Target, a GINS subunit domain-containing protein from Nitrososphaerota: MKINELLQVYTIGYGVEDVKTVINHDFKINVSNVVMTGKQGEVINMPRWIAQTLESETHAEIQEQDMGIELTQSISKENFQGEELSHLEPDFYIKVKGYMARQSEKERDKLESLLNTLIRKRLGKLIPRANSMELTADLAKKLSIEERSLYNVIHKHSTEFLEQIFGDNK

Starting binder: RRRRRRRRILRKLIRLFNEFNIDDNLLEQLMRLDSEYEDDDDDDDDYDDDDDFDEEEVQLLRKIFKKLQRELADRLLREFNRAR

All structures and binding changes described here are a computational model's predictions, not experimental observations.

## Step 1

R5K/F80Y was strongly disfavored by the calculation, and the starting design remained the parent sequence. Binder R5 had hydrogen-bonded to and rested against target Y10, while binder F80 sat among target F27, I29, L54 and H59. A tyrosine hydroxyl may fit poorly in that largely nonpolar pocket, but the variant had no reliable pose in which to check this.

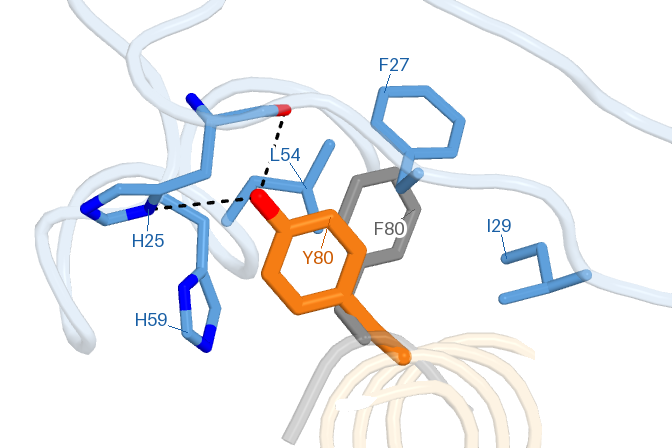
F80Y near target F27, I29, L54 and H59, with the old side chain in gray, the new one in orange and target residues in blue. Each close-up shows one of several predicted models, with close polar atoms joined by dashes; the description keeps to bonds found in a majority of the models.

## Step 2

F20K/F80H was expected to be a much weaker binder and was dropped. Binder F20 had covered target V31, V34 and M36. The edits put a charge at that hydrophobic patch and a smaller, more polar ring at position 80. Either could explain why the model found no convincing complex.

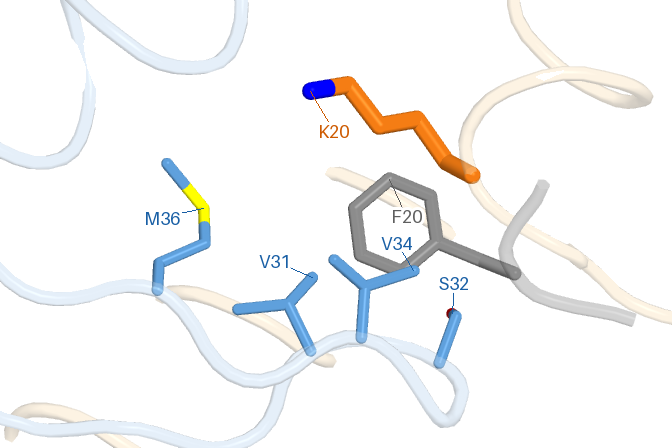
F20K with target V31, S32, V34 and M36.

## Step 3

The calculation heavily disfavored L13T/V58A, so the parent sequence stood. Binder L13 had only grazed target V16, whereas binder V58 lay against target M1, E5, Q8 and V9. The variant could not be placed with confidence. Alanine may have left a gap, or threonine may have destabilized the binder's first helix.

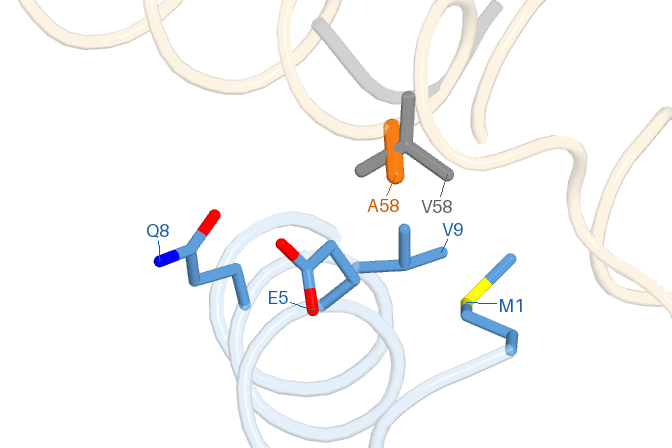
V58A with target M1, E5, Q8 and V9.

## Step 4

R8K/F80Q was predicted to be a far weaker binder and was set aside. Binder R8 had formed a salt bridge with target E17. Lysine kept the charge, while glutamine removed the aromatic ring at binder position 80. The latter seemed the more disruptive edit, though no dependable pose emerged to support that inference.

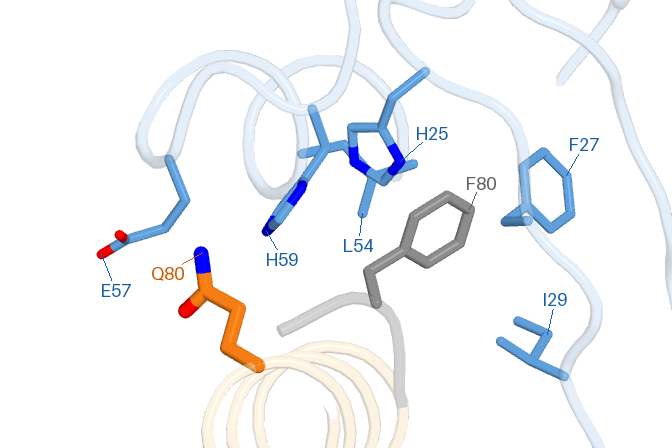
F80Q, with the variant laid onto the earlier design's pose, near target F27, I29, L54 and H59.

## Step 5

K12Y/L77E was sharply disfavored by the calculation and went no further. Binder K12 had touched target V16 and paired with E17, a salt bridge that tyrosine cannot make. Binder L77 had leaned on target T53, L54 and E57, where a glutamate might face both burial and repulsion. The variant's placement was too uncertain to tell which mattered.

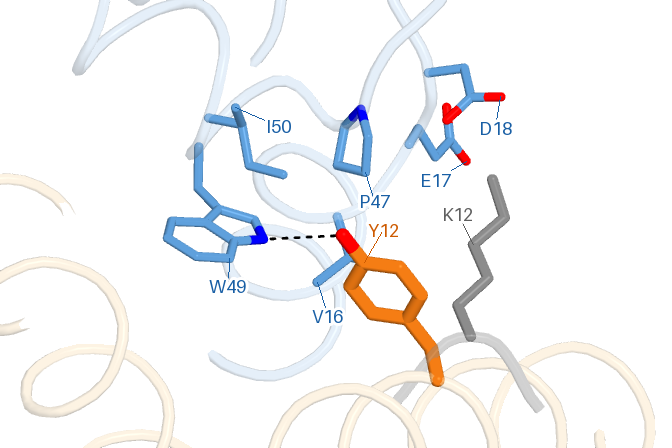
K12Y with target V16, E17, D18 and W49.

## Step 6

With Q69K/F80Y, the design was expected to be a much weaker binder, and neither edit was kept. Binder Q69 had rested on target W49, and no trustworthy pose showed what lysine did there. A second large setback involving F80Y added to the suspicion that the pocket disliked a hydroxyl, though the edit again had a partner.

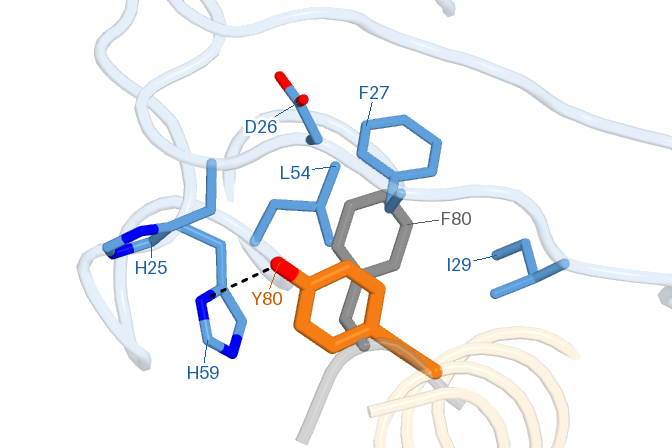
F80Y with target F27, I29, L54 and H59.

## Step 7

L68Q/A73H was disfavored by a wide margin in the calculation, leaving the parent sequence unchanged. Both binder residues had contacted target W49, and A73 also met target T53. Glutamine may have covered the tryptophan less well, and histidine may have crowded a space suited to a small residue. The model gave no credible pose to test either idea.

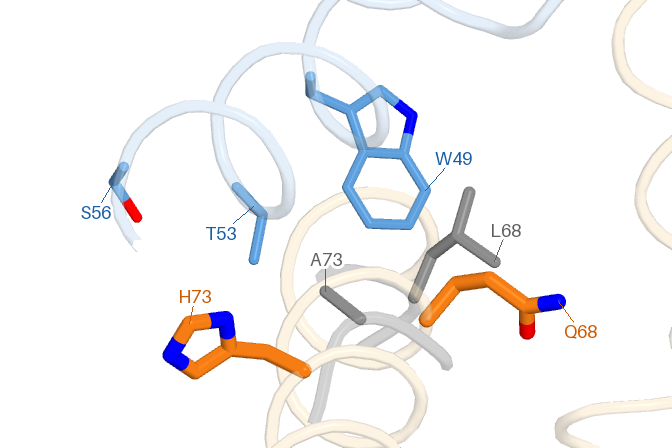
L68Q/A73H, with the variant laid onto the earlier design's pose, near target W49, T53 and S56.

## Step 8

E55L/A83E was expected to be a weaker binder and was not retained. Binder L55 kept the contact with target E5 while removing a like-charge pairing. Binder E83 went beyond alanine's faint contacts to lie along target F27, K28 and I29, hydrogen-bonding to the K28 backbone. These apparent gains did not explain the outcome.

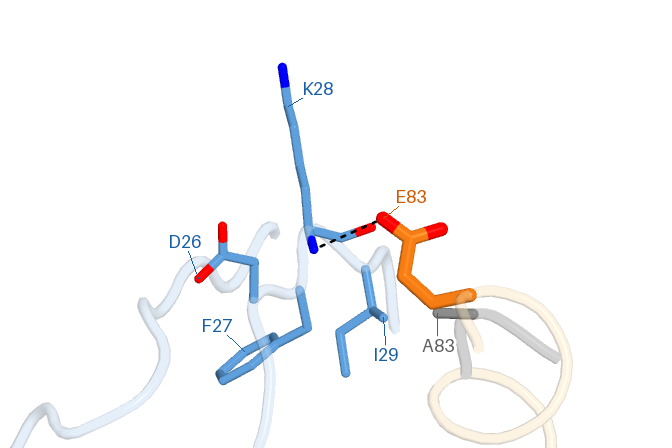
A83E with target F27, K28 and I29.

## Step 9

The calculation neither favored nor disfavored I9V/A73G, and the parent sequence stayed. Binder I9 had sat against target G13, but valine only brushed V9, I12 and G13. Binder G73 likewise drew back from target W49 and T53, and the salt bridge from binder R8 to target E17 disappeared. These contacts seemed individually modest, or their loss was offset elsewhere.

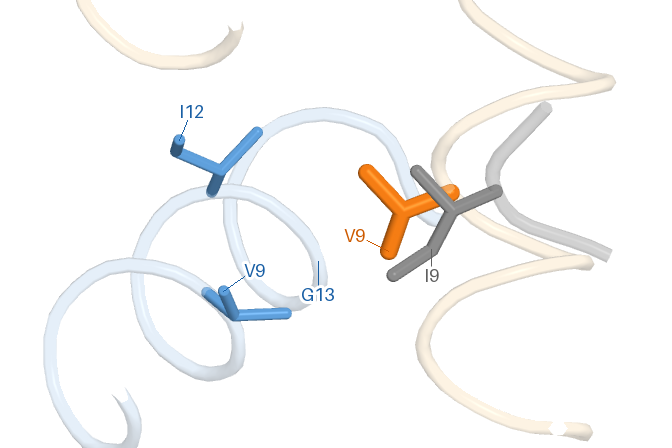
I9V with target V9, I12 and G13.

## Step 10

E19D/D49Y was favored by the calculation and became the parent sequence. Binder D19, like the glutamate before it, scarcely reached target V34. In the binder's acidic loop, D49 had only skimmed target Y10, whereas Y49 lay against target R148. An aromatic ring can pair well with arginine's flat, charged end, which may have helped. Binder R84 also gained contact with target H25, and neither edit could be credited alone.

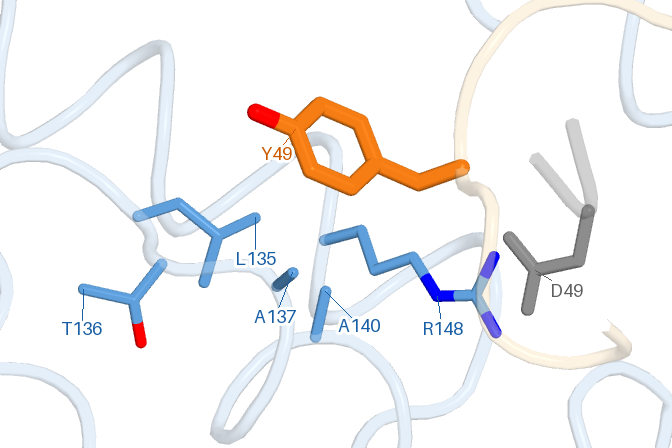
D49Y, with the old binder laid onto the new pose, near target L135, A137, A140 and R148.

## Step 11

L72G/R75Q was expected to be a stronger binder, and both edits were carried forward. Binder G72 gave up most of leucine's contact with target W49. Binder Q75 kept the hydrogen bond to target S32 but no longer lay against V31.

The surroundings rearranged. Binder L16 reached target W49, and binder N18 and D19 formed backbone hydrogen bonds with target N33. Binder F20 stopped packing against target S32, V34 and M36 and now rested on V31, W49 and I50. Shortening the two side chains may have let the binder's first helix settle closer.

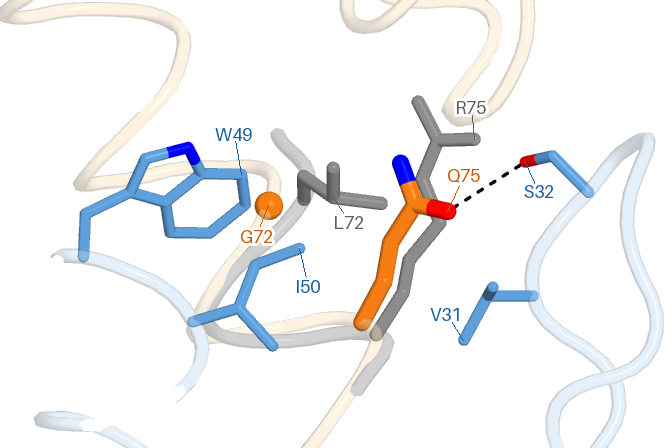
L72G/R75Q with target V31, S32, W49 and I50.

## Step 12

R62Q/L76V was disfavored by the calculation and discarded. Binder Q62 preserved arginine's contact with target Q8. Binder L76 had filled the space among target M36, W49, I50 and T53, but valine made only glancing contacts with I29, V31, M36 and L54. Binder L16 also lost target W49. Valine's shorter reach was the likelier cause, although it was not isolated.

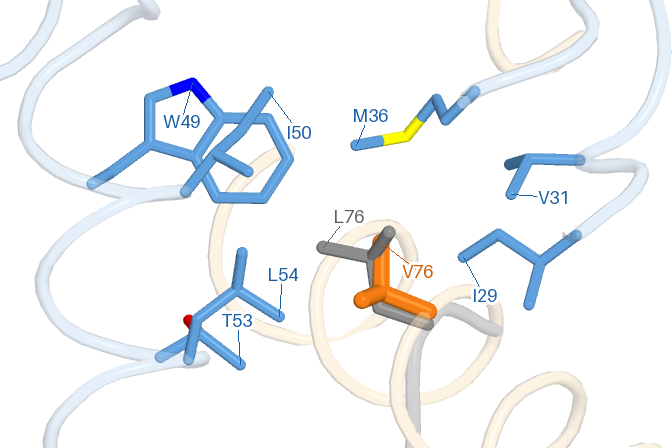
L76V with target V31, M36, W49, I50 and T53.

## Step 13

R5K/Y47D was expected to bind about as well as the parent sequence and was not adopted. Binder K5 still hydrogen-bonded to target Y10, though it no longer packed there. Binder position 47 had no persistent target contact with either residue. This tolerance of R5K pointed toward F80Y as the problem in step 1, albeit on a different parent sequence.

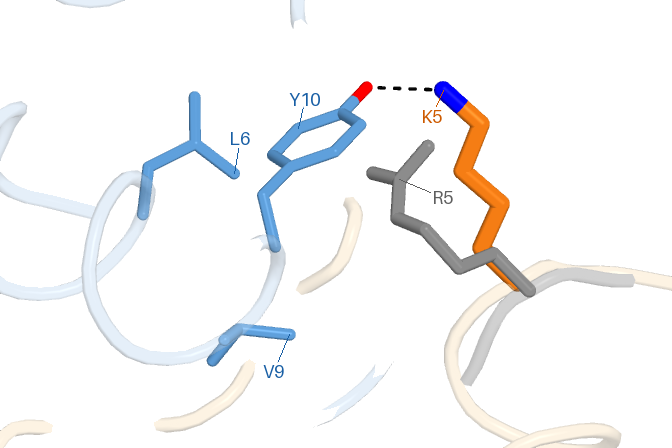
R5K with target L6, V9 and Y10.

## Step 14

For R4A/R5K, the calculation showed no real preference, and the parent sequence was kept. Binder position 4 made no lasting contact before or after. Binder K5 stayed against target Y10, trading the hydrogen bond for a salt bridge with target D91. Either long, positive side chain appeared adequate there.

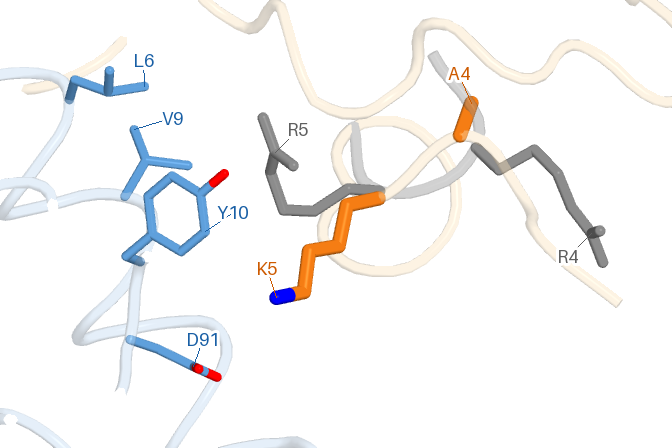
R4A/R5K with target V9, Y10 and D91.

## Step 15

The model predicted R2N/L16F to be a weaker binder, so it was dropped. Binder position 2 stayed clear of the target. Binder L16 had touched target P47 and W49, while F16 touched V16 and P47. Binder I9 and L13 gained contacts with target V9, Y10 and I12, but binder R5 lost target Y10 and binder R8 lost its salt bridge to target E17. The larger ring may have shifted the first helix.

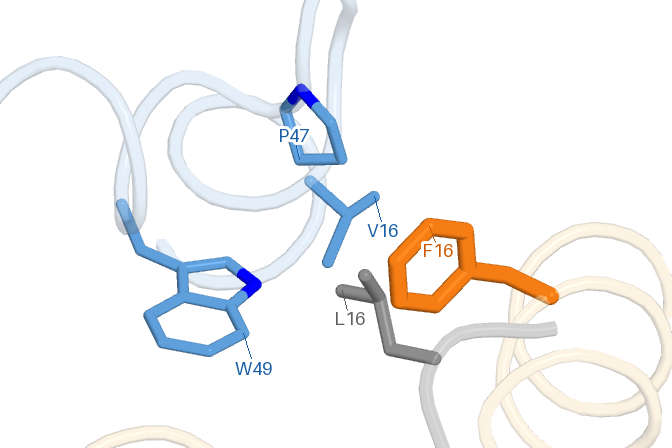
L16F, with the old binder laid onto the new pose, near target V16, P47 and W49.

## Step 16

R5K/F80V was disfavored by the calculation and not carried forward. Binder K5 rested on target Y10 without a hydrogen bond. Binder V80 retained target I29 and H59 but fell short of F27 and L54. Binder R62 also lost target Q8, and binder L76 lost target M36. Since R5K had twice been tolerated, the likely cause was that valine, though nonpolar, underfilled the pocket.

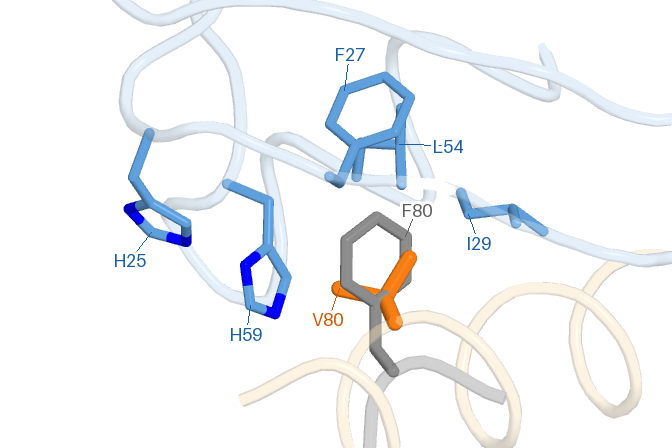
F80V with target F27, I29, L54 and H59.

## Step 17

D52Y/L68Y was expected to be a far weaker binder, and the parent sequence held. Binder D52 had hardly met target M1, while Y52 lay against target L6. Binder Y68 kept leucine's contact with target W49 and added a hydrogen bond, but binder Q69 lost its contact with that tryptophan. Crowding there was possible, yet the contacts did not account for so large a drop.

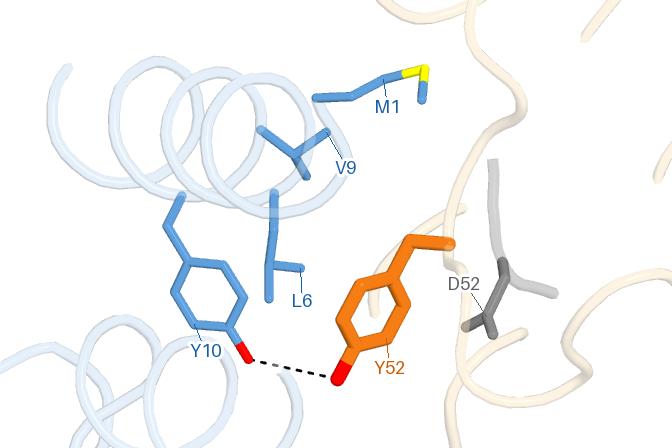
D52Y with target M1, L6, V9 and Y10.

## Final design and what the predictions favor

The best design carried E19D/D49Y/L72G/R75Q. It had a confidently modelled interface and was expected to be a much stronger binder than the start.

Final binder: RRRRRRRRILRKLIRLFNDFNIDDNLLEQLMRLDSEYEDDDDDDDDYDYDDDFDEEEVQLLRKIFKKLQREGADQLLREFNRAR

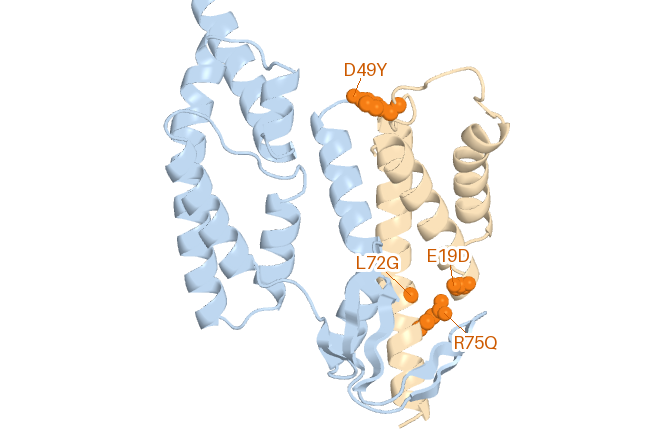
The final complex, with the target in pale blue, the binder in pale orange and side chains that differ from the start as orange spheres.

The predictions favored well-fitted hydrophobic side chains at the center of the interface. Binder F80 occupied the pocket of target F27, I29, L54 and H59, and every variant with tyrosine, histidine, glutamine or valine there was disfavored, always alongside another edit. Binder L16, F20, F65, L68 and L76 surrounded target W49, with L77 nearby on T53. Leucine appeared to be the preferred size at 16, 68 and 76, although F65 was never varied. Small residues suited binder positions 72 and 73, and glycine at 72 with glutamine at 75 accompanied new backbone hydrogen bonds to target N33.

At the rim, the predictions accepted arginine or lysine at binder position 5 beside target Y10. The final design also paired binder R8 and K12 with target E17 and D18, and binder Q75 with target S32. D19 and Y49 were favored together, though the Y49 contact with target R148 was not among the final design's steady contacts.

The calculations argued against charge at binder positions 20 and 77, shrinking V58, L76 or F80, and adding bulk at 16, 68 or 73, all inferred from paired edits. They favored a snug nonpolar fit around target W49 and the F27 pocket, while extra contacts at the edges did not reliably improve predicted binding.